Biochemist: The target is a SnoaL-like protein from Paludibacterium.

Target sequence: MNHANLVTEALQTVLSGATEPGLVERYFAPSYTQLVDGKQLDYTSFVRHLATLHQRVESLDLRIDQLIAQDDKVVSVHYVTVKKSDATQTFYKVIAVFTIQAGRIVRCEELTRLEQGDNVDRDLGSC

Starting nanobody binder: DVQLQASGGGSVQAGGSLRLSCVASQNITSFLVVGWYRQVPGSQRERVALIHKEDIYYAGSVEGRFTISRDNAKNSIYLQMNNLKPEDSAVYYCRAVKNRIYWGQGTQVTVSS

Predicted starting complex, target first:
Amino acid sequence: MNHANLVTEALQTVLSGATEPGLVERYFAPSYTQLVDGKQLDYTSFVRHLATLHQRVESLDLRIDQLIAQDDKVVSVHYVTVKKSDATQTFYKVIAVFTIQAGRIVRCEELTRLEQGDNVDRDLGSC
Amino acid sequence: DVQLQASGGGSVQAGGSLRLSCVASQNITSFLVVGWYRQVPGSQRERVALIHKEDIYYAGSVEGRFTISRDNAKNSIYLQMNNLKPEDSAVYYCRAVKNRIYWGQGTQVTVSS
């Protein structure tokens, strides 16, 4: 699987709420680290974040706009729309750099910008 | 835009069976993940079953009783529900994932004791 397709499937899988451990391990290595706006998560914290995210929101919509792959890197520009249980919607633009080793994602560094909604919801748009 | 049409809900006695269907407006092989969720009033939607590529996952509460399948020729996703229990009563939703997430409308399943 080429690296751009790997990242596409990874984003679709985890943001869809399909977070069974076997599915997450298919795309993300146990050594995975994530840097979001200067804050770092390890694999365990990332998996916990995914579980918490899907409990806090009614629905998530993902739109991938661009993917650029070279060597072990993939850069994505994607959008996340979050609908909370009180029917409010927030809209995020995400630019992320993924590093791939041995067919799995080992690192992601991203900047997430709230395009519409309250800033207190910023972590809802992170991968 | 993709549309999902869910059907097959109804009322049934405990121990009975129902088959839910969900028809997509475009080729379902283009979706990475397809599945069924359910929701009782006052609770969050819970995942019942999903298909990711060739892999199938079930919630523990339905494993062995429910079977998810798809028919690519009919652009359809199915949930065969056997040995139904009152706690299976819920609104059932189909869902499909591609570069966006799509939901069908709900279909009510009611299981009486």

Structural biologist: The structures, and every verdict on whether a change strengthens, weakens or maintains binding, are computed rather than measured.

Biochemist: What happens when the binder receives p.His52Asn and p.Lys98Pro?

Structural biologist: His52, in CDR2, lies against target Leu23, Arg26 and Tyr27 and hydrogen-bonds to Thr13 and Tyr27. The backbone of Lys98, in CDR3, hydrogen-bonds to target Gln12. This step ranks worse than the starting design, which remains the parent, the best design so far. No reliable complex emerges. Asparagine may cover the target's Leu23 poorly, or proline may distort CDR3.

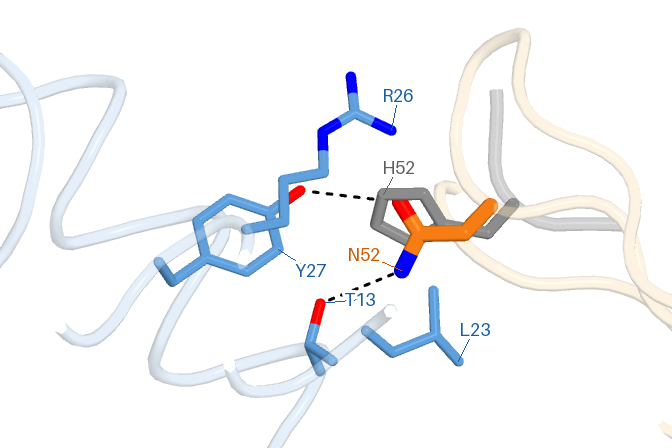
The p.His52Asn site with target Thr13, Leu23, Arg26 and Tyr27, showing the old side chain in gray, the new in orange and the target in blue. Throughout, dashed lines are the polar contacts of just the one model drawn; the discussion ignores those that don't recur across predictions.

Biochemist: What about p.Asp55Asn with p.Ile101Val?

Structural biologist: Asp55, in CDR2, forms a salt bridge with target Arg26, while Ile101, in CDR3, rests on target Ser16 and Leu60. The pair is predicted to be harmful and is dropped. Its placement is uncertain, but losing the negative charge opposite that arginine is a plausible cost.

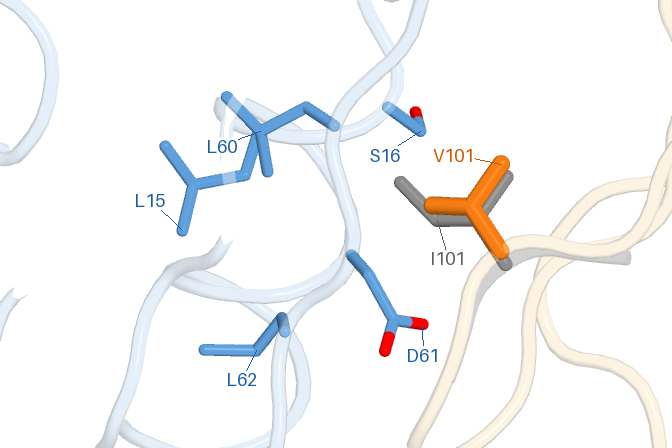
The p.Ile101Val site with target Leu15, Ser16 and Leu60.

Biochemist: And p.Arg95Tyr with p.Ile101Val?

Structural biologist: Arg95, in CDR3, touches target Ser16 and hydrogen-bonds to its backbone; Ile101 meets target Ser16 and Leu60. This step is predicted to be beneficial and becomes the parent. Tyr95 has no consistent partner, and Val101 only grazes target Leu15, Ser16 and Leu60, so the contacts don't explain the gain.

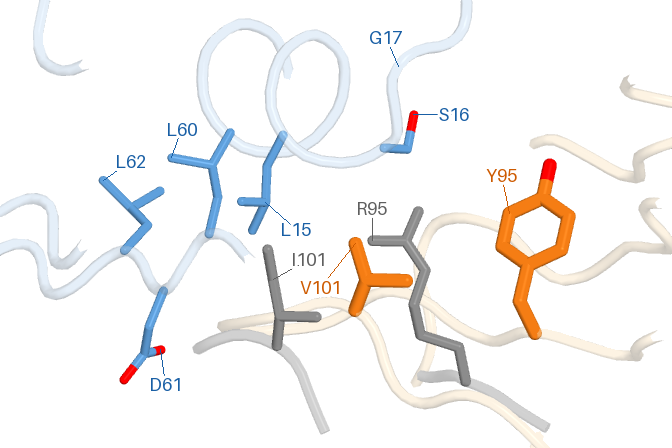
The p.Arg95Tyr and p.Ile101Val sites with target Leu15, Ser16, Gly17 and Leu60.

Biochemist: How do p.Tyr57Trp and p.Asn99Gly fare?

Structural biologist: Tyr57, in CDR2, covers target Glu20, Gly22 and Leu23. Asn99, in CDR3, hydrogen-bonds backbone to backbone with target Leu62. The variant ranks far worse, so the parent stays. There is no dependable structure to inspect, though tryptophan may be too bulky, or glycine may loosen the loop.

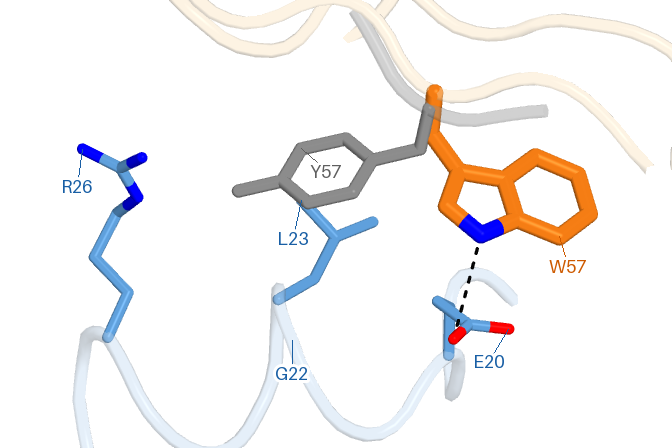
The p.Tyr57Trp site with target Glu20, Gly22, Leu23 and Arg26.

Biochemist: What do p.Tyr57Leu and p.Asn99Lys do?

Structural biologist: Again, Tyr57 covers target Glu20, Gly22 and Leu23, and Asn99 pairs with target Leu62. These replacements are expected to hurt and aren't kept. The binder shifts, leaving Leu57 on target Gly22 and Lys99 skimming target Ser16 and Leu60. Binder Tyr37 gains a hydrogen bond to target Glu20, but binder Arg100 leaves target Asp61. The gains probably cannot offset the lost backbone pairing and reduced coverage.

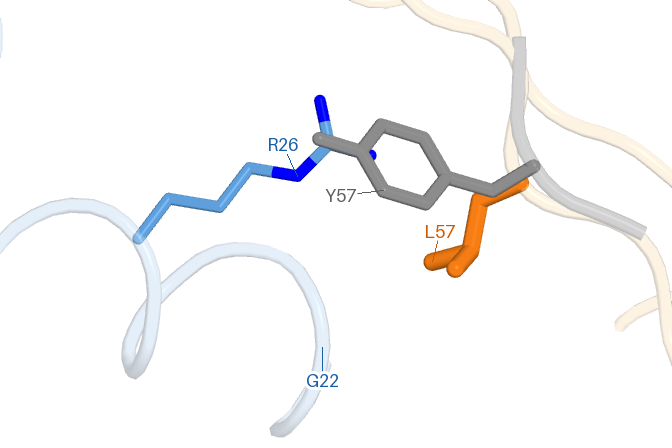
The p.Tyr57Leu site with target Gly22 and Arg26, the parent superimposed on the variant's pose.

Biochemist: What comes of p.Tyr57Ser with p.Arg100Val?

Structural biologist: Tyr57 sits on target Glu20, Gly22 and Leu23, and Arg100, in CDR3, leans on target Asp61. The step is predicted to be strongly deleterious and is discarded. Its binding geometry is unresolved. Serine may leave the patch exposed, and valine removes a positive charge beside an acid.

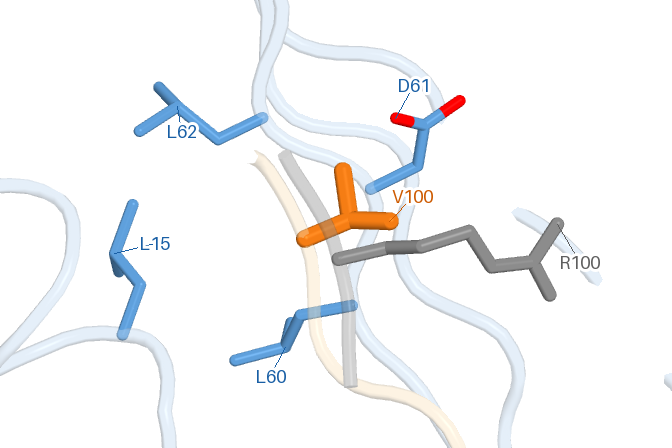
The p.Arg100Val site with target Leu60, Asp61 and Leu62.

Biochemist: In CDR1, what about p.Leu32Asp and p.Val33Ile?

Structural biologist: Leu32 contacts target Glu9 and Gln12, whereas Val33 has no regular target partner. This ranks far below the parent, which stands. The complex can't be modelled with confidence, but the target's Glu9 could well repel a nearby aspartate.

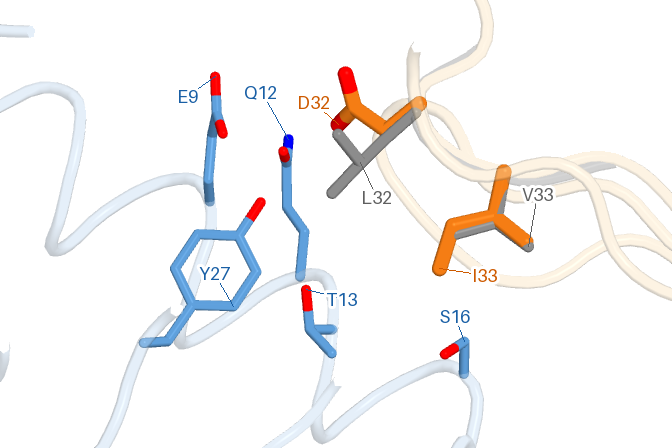
The p.Leu32Asp and p.Val33Ile sites, overlaid on the parent's pose, with target Glu9, Gln12 and Thr13.

Biochemist: And p.Lys53Trp with p.Lys98Leu?

Structural biologist: Lys53, in CDR2, makes a salt bridge with target Glu9, and the Lys98 backbone bonds to target Gln12. The pair is predicted to be very harmful and is set aside. No trustworthy arrangement results. Trading the salt bridge for a bulky ring is a possible cause, though neither replacement is isolated.

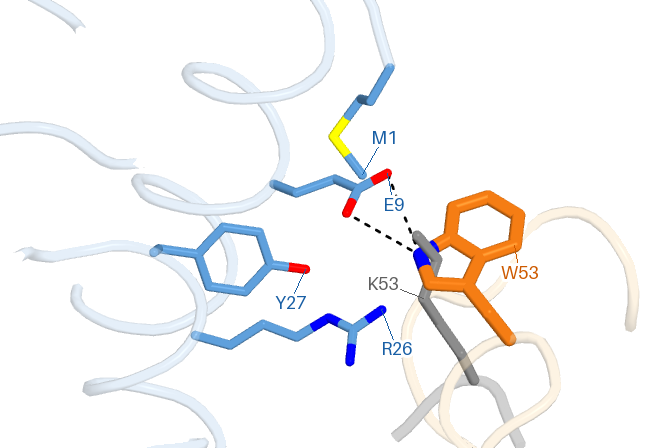
The p.Lys53Trp site with target Met1, Glu9, Arg26 and Tyr27.

Biochemist: How about p.Leu50Lys and p.Val101Asn?

Structural biologist: Leu50, in CDR2, just brushes target Ala18 and Glu20, as Val101 does target Leu15, Ser16 and Leu60. This step is predicted to be neutral, and the parent is retained. Lys50 forms a salt bridge with target Glu20, while Asn101 meets target Ser59 and Leu60 and hydrogen-bonds to the latter's backbone. Perhaps these bonds only repay the cost of stripping water from polar groups.

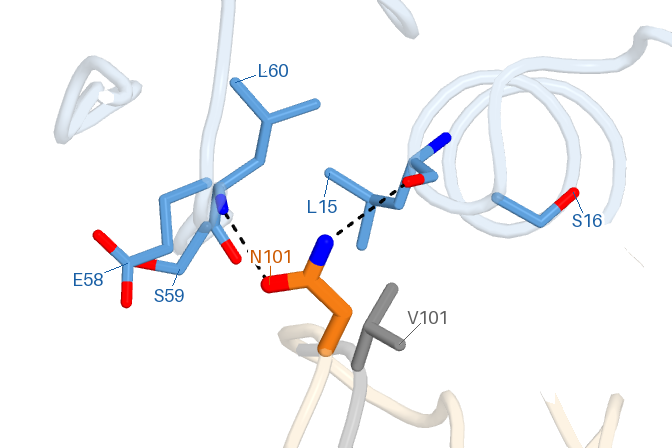
The p.Val101Asn site with target Ser16, Ser59 and Leu60.

Biochemist: What follows from p.His52Val and p.Tyr57Phe?

Structural biologist: His52 lies against target Leu23, Arg26 and Tyr27, hydrogen-bonding to Tyr27; binder Tyr57 covers target Glu20, Gly22 and Leu23. The step is expected to help, and both replacements enter the parent. Val52 touches only target Leu23, while Phe57 keeps the tyrosine's partners, suggesting that the hydroxyl is dispensable. Binder Glu54 gains a salt bridge to target Arg26, and binder Tyr95 a hydrogen bond to the target's Ser16 backbone, which may contribute.

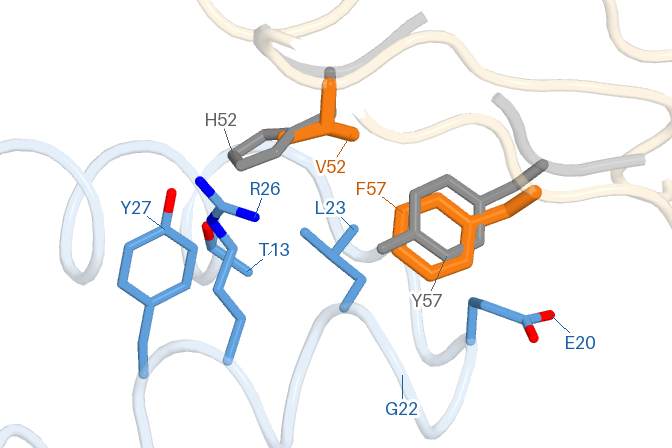
The p.His52Val and p.Tyr57Phe sites with target Glu20, Gly22, Leu23, Arg26 and Tyr27.

Biochemist: What about p.Leu32His with p.Asp55Gln?

Structural biologist: Leu32 rests on target Glu9 and Gln12, and Asp55 pairs its charge with target Arg26. The variant ranks much worse and isn't adopted. His32 keeps the leucine's contacts and adds hydrogen bonds to target Thr13 and Tyr27, while binder Gln55 only hydrogen-bonds to target Arg26. Losing the salt bridge, or burying a polar ring, may outweigh those additions.

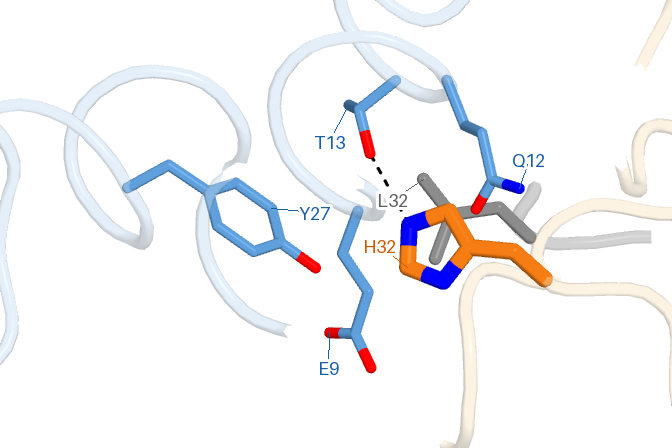
The p.Leu32His site with target Glu9, Gln12, Thr13 and Tyr27.

Biochemist: And p.Phe57Met with p.Asn99Leu?

Structural biologist: Phe57 spans target Glu20, Gly22 and Leu23, and Asn99 pairs backbones with target Leu62. This is expected to hurt badly, leaving the parent unchanged. The binder finds no convincing position. Leucine might disfavor the loop shape behind that pairing, but this step can't separate its effect from methionine's.

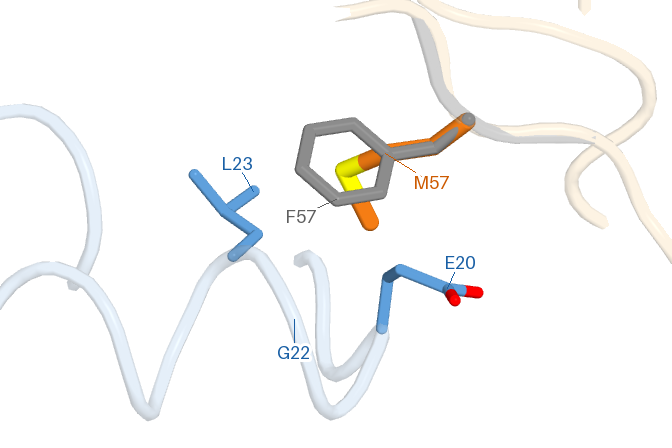
The p.Phe57Met site, overlaid on the parent's pose, with target Glu20, Gly22 and Leu23.

Biochemist: What do p.Glu54Ala and p.Phe57Gly bring?

Structural biologist: Glu54, in CDR2, has a salt bridge to target Arg26, and Phe57 covers target Glu20, Gly22 and Leu23. The pair is predicted to be highly deleterious and is dropped. Ala54 makes no lasting contact, and Gly57 scarcely reaches target Leu23. The binder moves, losing its Arg47 packing against target Glu20 and its hydrogen bonds to the target's Ser16 and Leu62 backbones. Stripping down CDR2 seems to unseat distant contacts too.

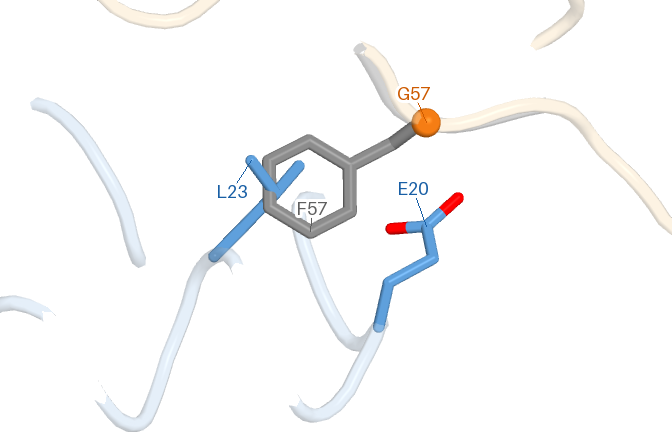
The p.Phe57Gly site with target Glu20 and Leu23, the parent superimposed on the variant's pose.

Biochemist: In CDR3, how do p.Val97Trp and p.Arg100Met fare?

Structural biologist: Val97 sits against target Ser16, and Arg100 now forms a salt bridge with target Asp61. The result ranks far worse, so the parent holds. New contacts can't be assigned reliably. Tryptophan may crowd the target's helix, and methionine cannot complement the acid's charge.

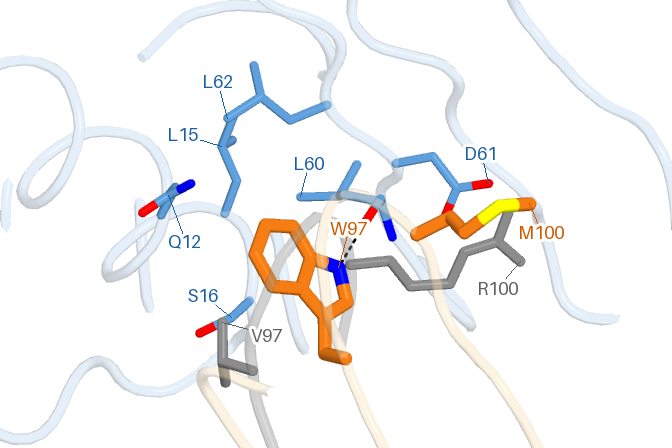
The p.Val97Trp and p.Arg100Met sites with target Gln12, Ser16 and Asp61.

Biochemist: What about p.Lys53Leu, p.Asp55Thr and p.Tyr95Leu together?

Structural biologist: Lys53 bridges to target Glu9, though it lies near the like-charged target Arg26. Asp55 bridges to that arginine, and Tyr95 hydrogen-bonds to the target's Ser16 backbone. The step is predicted to be severely harmful and isn't carried forward. No clear binding mode appears, plausibly because CDR2 loses charges that match the target.

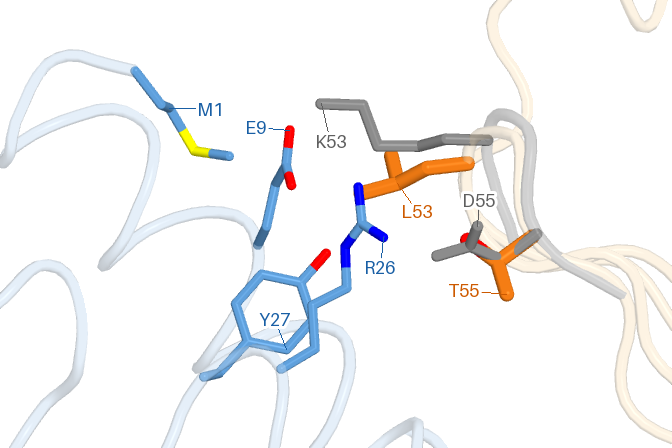
The p.Lys53Leu and p.Asp55Thr sites, overlaid on the parent's pose, with target Glu9 and Arg26.

Biochemist: And p.Leu32Pro, p.Val52His and p.Phe57Met?

Structural biologist: Leu32 touches target Glu9 and Gln12, Val52 target Leu23, and Phe57 target Glu20, Gly22 and Leu23. This step is predicted to be strongly beneficial and becomes the parent. The binder resettles with Pro32 on target Thr13 and Met57 on target Gly22 and Leu23. The restored His52 lies against target Leu23, Arg26 and Tyr27, hydrogen-bonding to the arginine and tyrosine.

Binder Val33 and Val97 also reach target Thr13, and Val33 meets target Leu23. Target Arg26 loses its bridge to binder Glu54 but is no longer close to binder Lys53. A snugger fit with less repulsion may explain the gain, though no single replacement can take the credit.

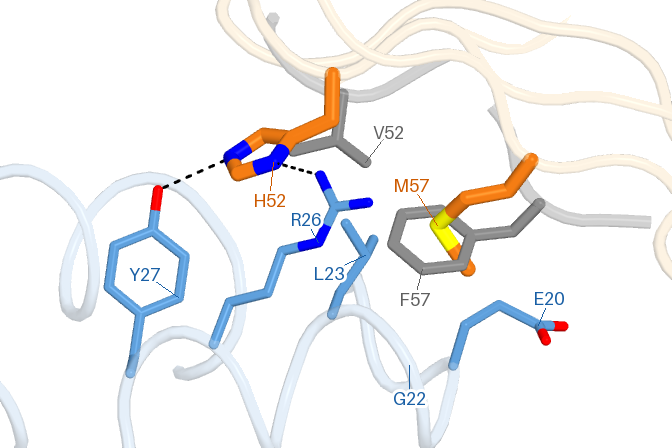
The p.Val52His and p.Phe57Met sites with target Gly22, Leu23, Arg26 and Tyr27.

Biochemist: What happens with p.Lys98Val, p.Asn99Tyr and p.Arg100Tyr?

Structural biologist: Lys98 lightly touches target Gln12, the Asn99 backbone hydrogen-bonds to target Gln12, Ser16 and Leu62, and Arg100 rests on target Asp61. The variant ranks far worse and is discarded. Its placement is unreliable, but large rings may disrupt the loop shape that presents those backbone groups.

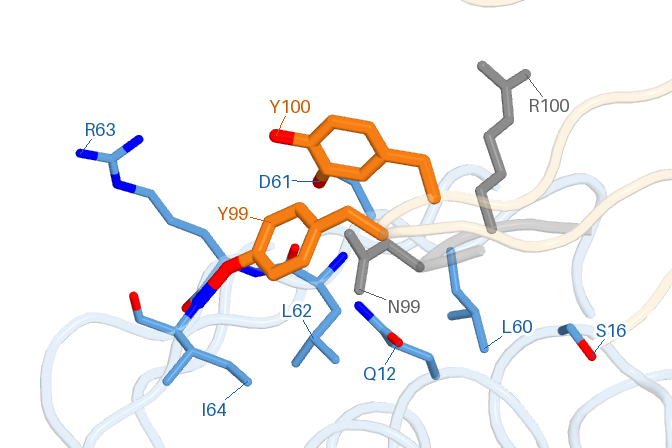
The p.Asn99Tyr and p.Arg100Tyr sites with target Gln12, Ser16, Asp61 and Leu62.

Biochemist: Which design comes out best overall?

Structural biologist: The one carrying p.Leu32Pro, p.Tyr57Met, p.Arg95Tyr and p.Ile101Val relative to the start, with His52 back in place. It ranks far better than the starting design, and its interface is predicted with confidence.

Final sequence: DVQLQASGGGSVQAGGSLRLSCVASQNITSFPVVGWYRQVPGSQRERVALIHKEDIMYAGSVEGRFTISRDNAKNSIYLQMNNLKPEDSAVYYCYAVKNRVYWGQGTQVTVSS

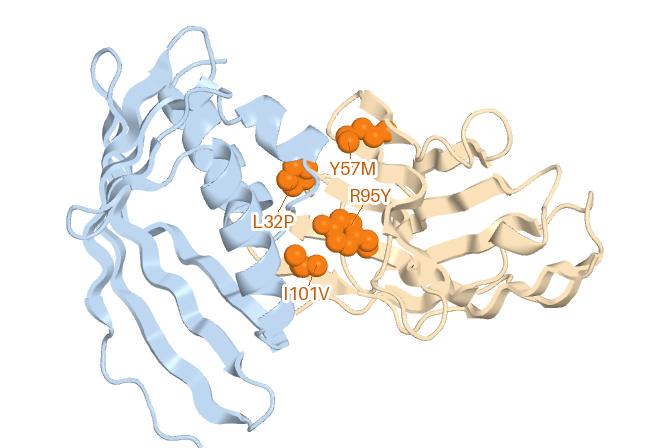
The whole final complex, with the target pale blue, the binder pale orange and side chains that differ from the start as orange spheres.

Biochemist: So what does this target want from a binder?

Structural biologist: The predictions favor compact nonpolar side chains around target Thr13 and Leu23, supplied by binder Pro32, Val33, Leu50 and Val97. Binder His52 adds packing and hydrogen bonds at target Arg26 and Tyr27, although valine also serves in one improved design. At binder position 57, they favor enough hydrophobic reach to cover target Gly22 and Leu23, as methionine or phenylalanine provides.

Around that center, they favor complementary charges: binder Lys53 opposite target Glu9, Asp55 opposite target Arg26, Arg100 beside target Asp61, and framework Arg47 opposite target Glu20. The binder's framework Tyr37 and Gln44 add hydrogen bonds to target Glu20 and Gln55, respectively. In CDR3, they favor keeping Asn99, whose backbone engages target Gln12, Ser16 and Leu62.

Designs rank worse when they neutralize binder Lys53, Asp55 or Arg100, replace Lys98 or Asn99, put aspartate or histidine at 32, put glycine, serine or leucine at 57, or put tryptophan at 57 or 97. Each of those replacements comes with others, so these warnings are inferences. Extra polar contacts alone don't guarantee better predicted binding.